# Mutating a nanobody against ClpS

The target was the ATP-dependent Clp protease adapter protein ClpS from Shewanella sp.

Target sequence: MGKTGNIEHVEERVESELMPPSMYKVILNNDDYTPMDFVIEVLQIFFRKNEQEATDIMLTIHHQGKGICGIFPYGIAETKVIQVNQFARQNQHPLLCSLEKA

Starting nanobody (VHH): QVQLQESGGGLVQPGGSLRLSCAASGFISRITFLSWVRQAPGEGREWVSSIIWGSGSTYYADSVKGRFTIARDNVKNTLYLLMDSLKSDDTAVYYCARDGLNRGHYVSWGQGTQVTVSS

The site on ClpS comprised strand residue N29, loop residues N30 to P35 and L95, and helical residues M36, D37, V39, I40, E51, T55, M58, L59, I61, H62 and H63. Numbering runs sequentially along each chain, without an antibody scheme, and all mutations were in the binder.

All structures and binding effects described here were computed, and none was measured. The starting nanobody, which could not be placed reliably on ClpS, was the first incumbent, meaning the best design so far.

## 1. R103Y + V107I

Should R103Y + V107I be adopted, the prediction was that ClpS would be held more weakly. Neither this CDR3 variant nor the incumbent had a dependable pose, so contacts could not explain the decline. Both mutations were dropped.

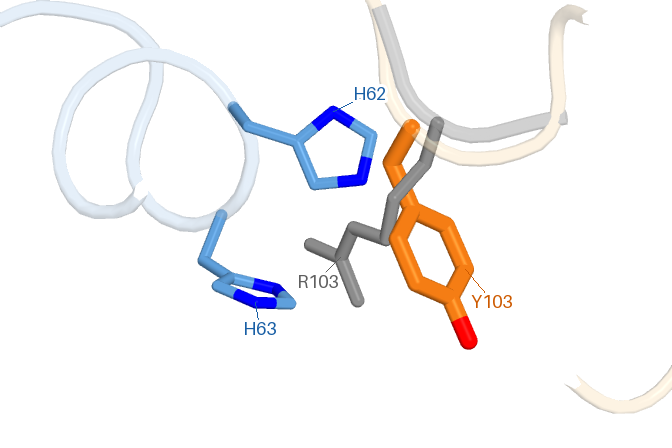
R103Y near target H62 and H63, with the old side chain in gray, the new one in orange and target residues in blue. Throughout, dashed lines are the polar contacts of just the one model drawn; the description keeps to bonds found in a majority of the models.

## 2. R98P

With R98P in place, the binder was predicted to bind worse, and the incumbent stayed. Proline removed a positive charge and restricted the backbone at the base of CDR3, but with the pose still uncertain, the cause remained open.

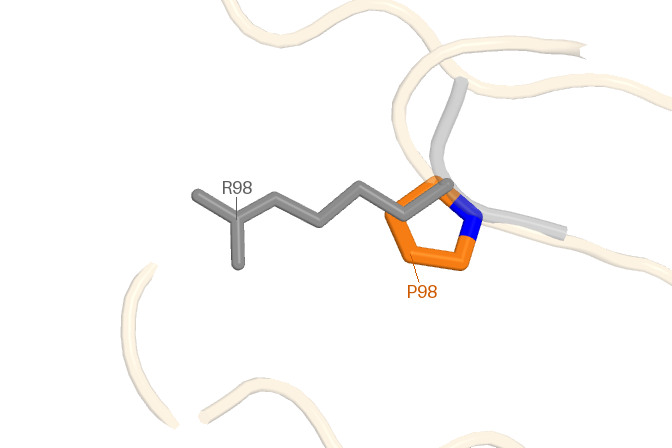
R98P, with the old binder laid onto the new pose and no target residue near enough to draw.

## 3. R103P

With R103P, the binder gripped ClpS far better in the model and became the incumbent. A credible pose emerged, with CDR3 residue P103 resting against target H62. Proline's ring limits backbone rotation, so it may have steadied the loop in a shape suited to the site while giving the histidine a compact nonpolar neighbour.

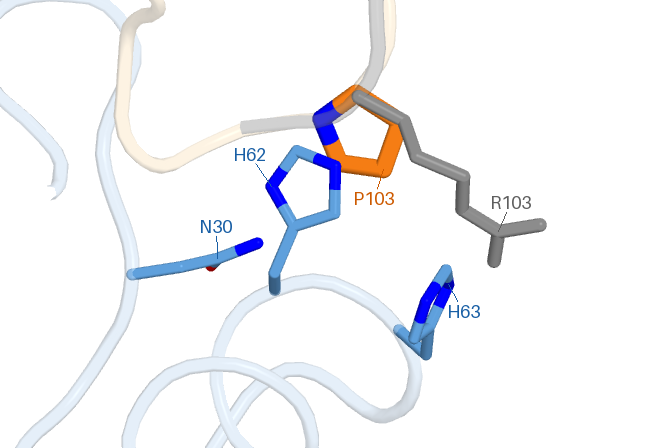
R103P with target N30, H62 and H63.

## 4. D99G + N102R

Adopting D99G + N102R was predicted to tighten the hold on ClpS, and both were carried forward. Binder G99 lost the aspartate's packing against target M36 but kept the backbone hydrogen bond to it. Like the asparagine, binder R102 hydrogen-bonded to target N30 and the D31 backbone. It also lay against target N30, D31 and D32, and replaced a hydrogen bond to D32 with a salt bridge.

Elsewhere, binder F33 reached target L59, and the binder's G100 backbone bonded to target H62. A more positive CDR3 probably suited this acidic surface, although neither mutation could be credited alone.

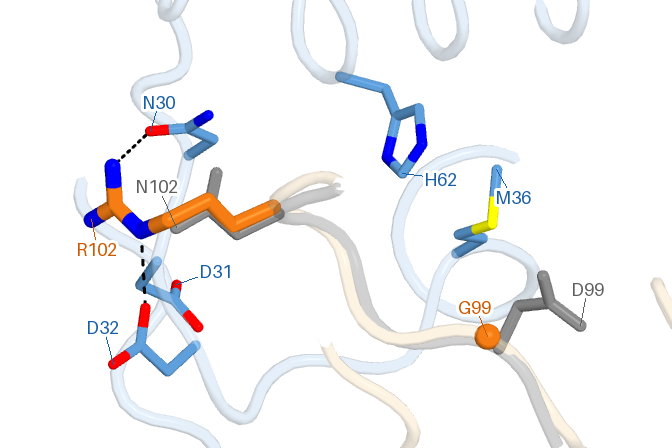
D99G + N102R with target N30, D31, D32, M36 and H62.

## 5. L101W + V107Q

With L101W + V107Q in place, predicted binding was far worse, and the pair was discarded. Binder L101 had nestled among target N30, T34, V39, M58 and I61, its backbone bonded to T34 and H62. Binder V107 had covered target Y33 and P35. The variant had no reliable placement: tryptophan may have overfilled the largely nonpolar pocket, or glutamine may have been too polar for the neighbouring rings.

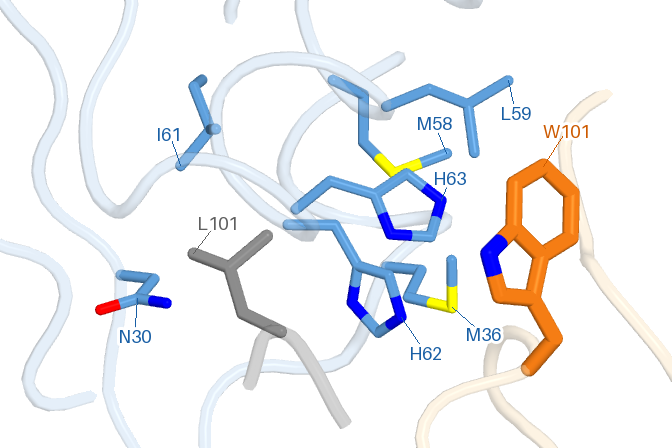
L101W, laid onto the earlier design's pose, with target N30, M36, M58, L59, I61, H62 and H63.

## 6. F33G + R102Y

With F33G + R102Y, the modelled grip was far worse, so the incumbent stood. Binder F33 in CDR1 had leaned on target M36, M58 and L59, while binder R102 had paired with target D32. Glycine offers no side chain for packing and tyrosine no positive charge, so either loss could explain why the pose became uncertain.

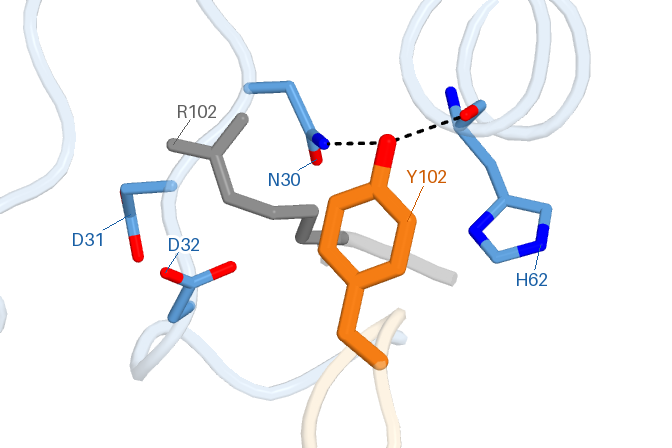
R102Y with target N30, D31, D32 and H62.

## 7. R98W + G100F

Should R98W + G100F be adopted, ClpS was expected to be held far more weakly. Binder R98 had lain against target P35 and formed a salt bridge with D37, while the binder's G100 backbone had bonded to target H62. No trustworthy pose remained, perhaps because the charge pair was gone or the aromatic rings crowded the loop. Neither mutation was kept.

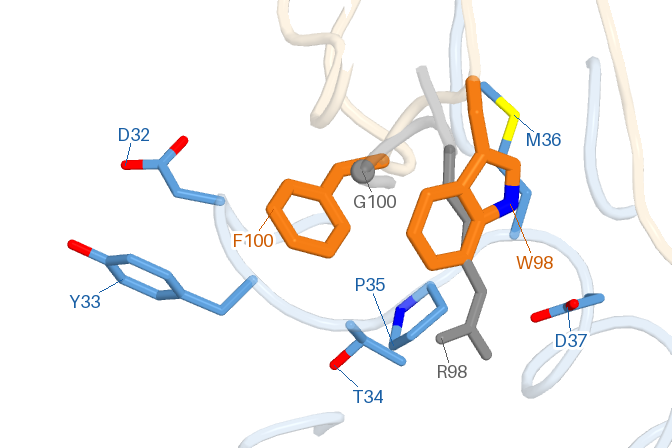
R98W + G100F with target D32, Y33, T34, P35, M36 and D37.

## 8. Y59I + L101F

With Y59I + L101F in place, computed binding was far worse, and the variant was set aside. Binder Y59 in CDR2 had only grazed target L59, whereas binder L101 had filled the pocket by target V39, M58 and I61. The pose again became unreliable with an aromatic residue at 101, suggesting a size or shape limit, though Y59I may have contributed.

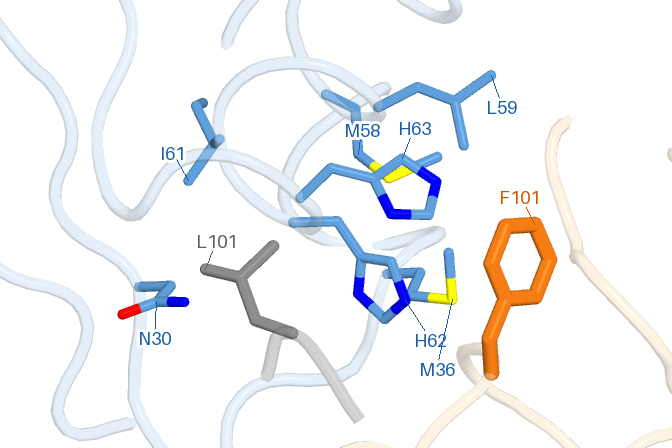
L101F, laid onto the earlier design's pose, with target N30, M36, M58, L59, I61, H62 and H63.

## 9. G99P + P103N

With G99P + P103N, the binder was predicted to grip worse, leaving the incumbent unchanged. Binder P99 kept the backbone bond to target M36 and added packing there, and binder N103 still touched target H62.

New hydrogen bonds joined binder F33, S55 and H105 to target D37, E51 and D32, respectively. However, binder R30 lost its salt bridge to target E51, and binder I31 left target D37 and E51. These CDR1 losses may have outweighed the gains.

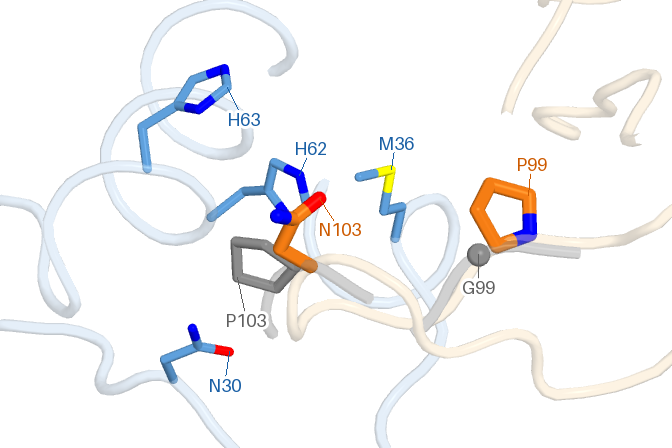
G99P + P103N with target N30, M36, H62 and H63.

## 10. I31Q + G100L

Adopting I31Q + G100L was predicted to loosen the hold greatly, and the pair was dropped. Binder I31 had sat against target D37, I40, E41 and E51, but glutamine merely brushed D37, I40 and Q44. Binder L100 met target Y33 and P35 and lacked glycine's backbone bond to H62. Binder F33, R102 and V107 also lost packing against target L59, N30 and Y33, respectively, suggesting a disturbance across both loops.

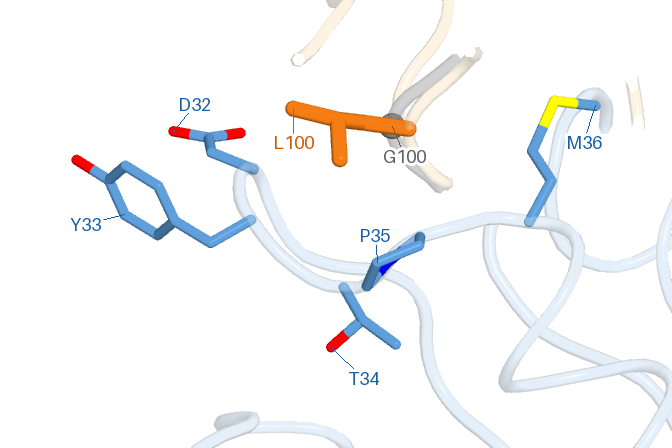
G100L with target D32, Y33, T34, P35 and M36.

## 11. R30N + S55N

With R30N + S55N in place, the binder was expected to bind worse, and the incumbent remained. Asparagine at binder position 30 reduced the salt bridge with target E51 to a glancing contact, and binder F33 parted from target L59. Neither residue at binder position 55 engaged ClpS consistently, making the lost charge pair the likelier cause.

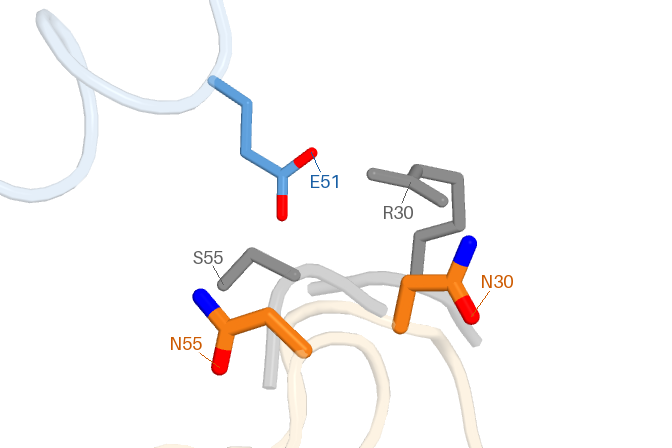
R30N + S55N with target E51.

## 12. G100L

With G100L alone, the computed grip was worse, so glycine stayed. Leucine retained the backbone bond to target H62 and reached target Y33 and P35. Binder I52 and S55 gained contacts with target E51, and the binder's F33 backbone bonded to target D37. Yet binder R30 and I31 lost target E51, and binder F33 lost target L59.

The added bulk apparently shifted CDR1. The larger decline in variant 10, from the same incumbent, suggested that I31Q had done further harm there.

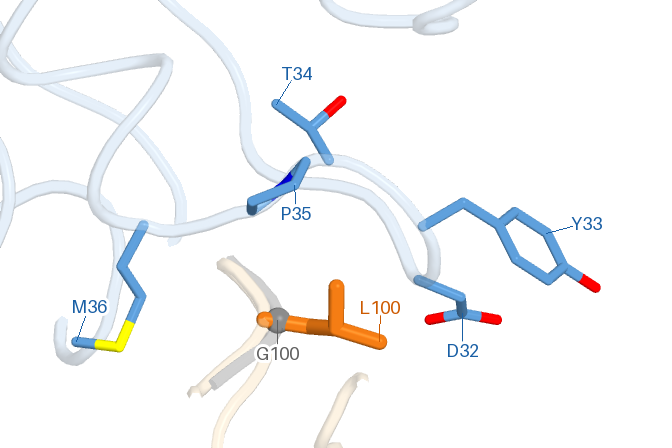
G100L with target D32, Y33, T34, P35 and M36.

## 13. I31T + H105K

Should I31T + H105K be adopted, the model indicated that ClpS would be held more tightly, and this variant became the incumbent. Binder T31 kept contact with target I40 and E51 while giving up D37 and E41. Binder K105 lay against target D32, as histidine had, and added a salt bridge. Lysine's more dependable positive charge was a plausible source of the gain, but its effect was not separated from threonine's.

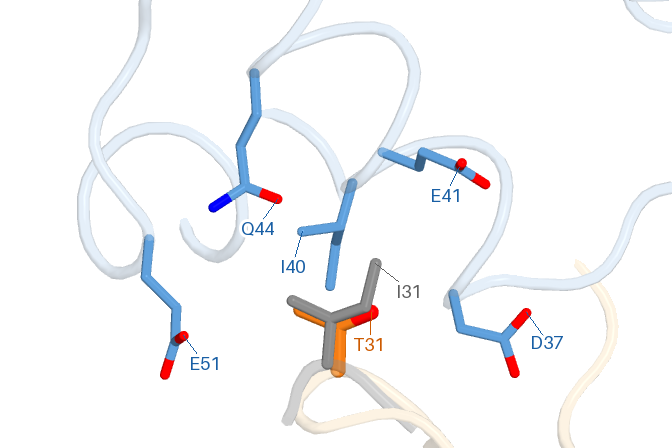
I31T with target D37, I40, E41, Q44 and E51.

## 14. R102N + V107I

With R102N + V107I in place, modelled binding was far worse, and neither was retained. Binder N102 hydrogen-bonded to target N30, D31 and D32 but could not form arginine's salt bridge. Binder I107 kept target P35 and lost Y33.

Binder T31 and L101 also lost target E51 and M58, respectively, while binder F33, S55 and Y59 gained contacts. As in variant 4, the result was consistent with a preference for positive charge at 102, although V107I could have shared the cost.

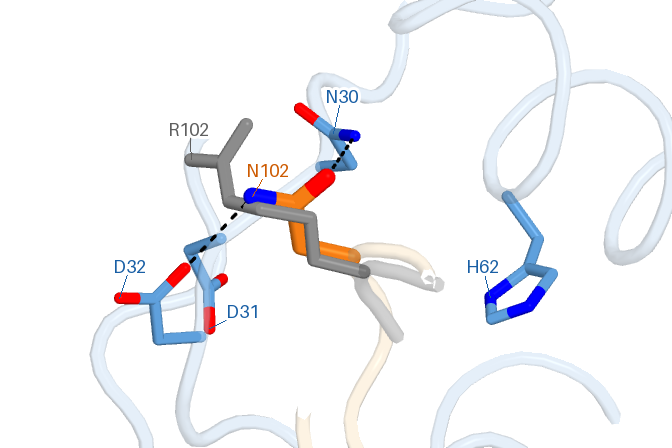
R102N with target N30, D31, D32 and H62.

## 15. G99P

With G99P alone, the predicted grip was worse, and the incumbent stood. Proline pressed against target M36, but the backbone hydrogen bond disappeared. That bond had survived in variant 9, which also declined, so a restricted loop shape seemed a better common explanation than the missing bond.

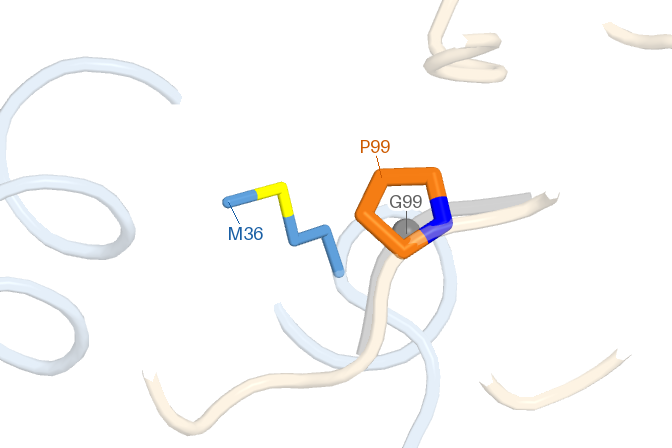
G99P with target M36.

## 16. R98Y + L101H

Adopting R98Y + L101H was expected to weaken the hold sharply, and the pair was discarded. The binder could no longer be placed with confidence. Tyrosine could not replace the salt bridge to target D37, and histidine brought a polar ring where leucine had met target V39, M58 and I61. Either change might have been responsible.

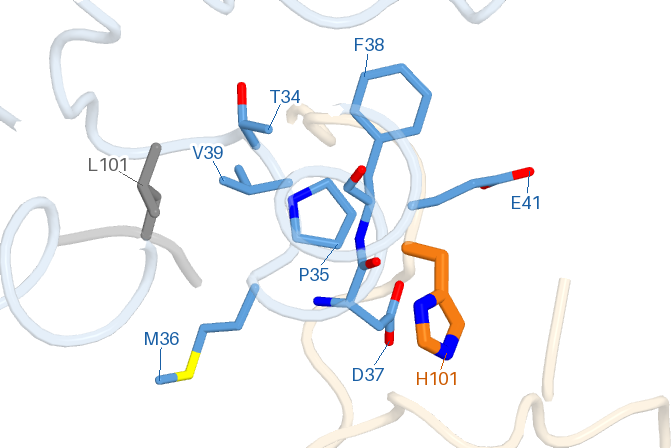
L101H, laid onto the earlier design's pose, with target T34, P35, M36, D37, F38, V39 and E41.

## What ClpS wants from a binder

The best design was variant 13, carrying I31T + D99G + N102R + R103P + H105K. It had a confidently modelled interface and was predicted to bind far better than the start.

Final sequence: QVQLQESGGGLVQPGGSLRLSCAASGFISRTTFLSWVRQAPGEGREWVSSIIWGSGSTYYADSVKGRFTIARDNVKNTLYLLMDSLKSDDTAVYYCARGGLRPGKYVSWGQGTQVTVSS

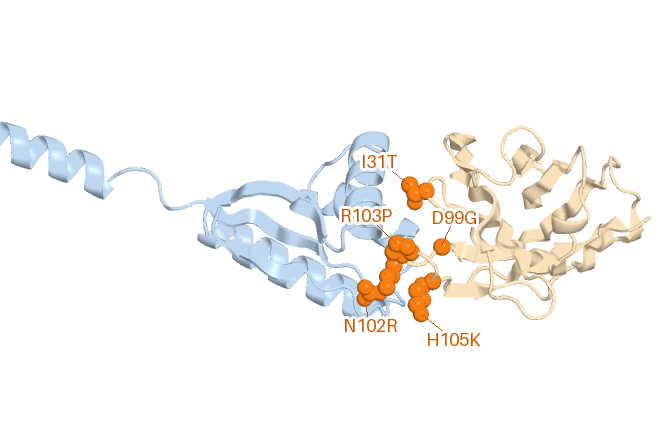
The final complex, with ClpS in pale blue, the binder in pale orange and side chains that differ from the start as orange spheres.

The predictions favored an interface led by CDR3. Glycines at binder positions 99 and 100 made backbone bonds to target M36 and H62, and binder L101 filled the pocket lined by target V39, M58 and I61. Proline at 103, beside target H62, gave the only gain traced to a single mutation. Binder V107 covered target Y33 and P35, while in CDR1, F33 spread over target M36, I40, T55, M58 and L59, and a compact, branched residue at 31 met target I40.

Around this core, the predictions favored positive side chains facing the target's acids: binder R30 with E51, binder R98 with D37, and binder R102 and K105 with D32. They disfavored proline at 99 and bulk at 100, even where these added contacts. On the less direct evidence of paired mutations, they also disfavored aromatic rings at 101, glutamine at 31, removal of the binder's F33 side chain and neutral replacements for the salt-bridging arginines.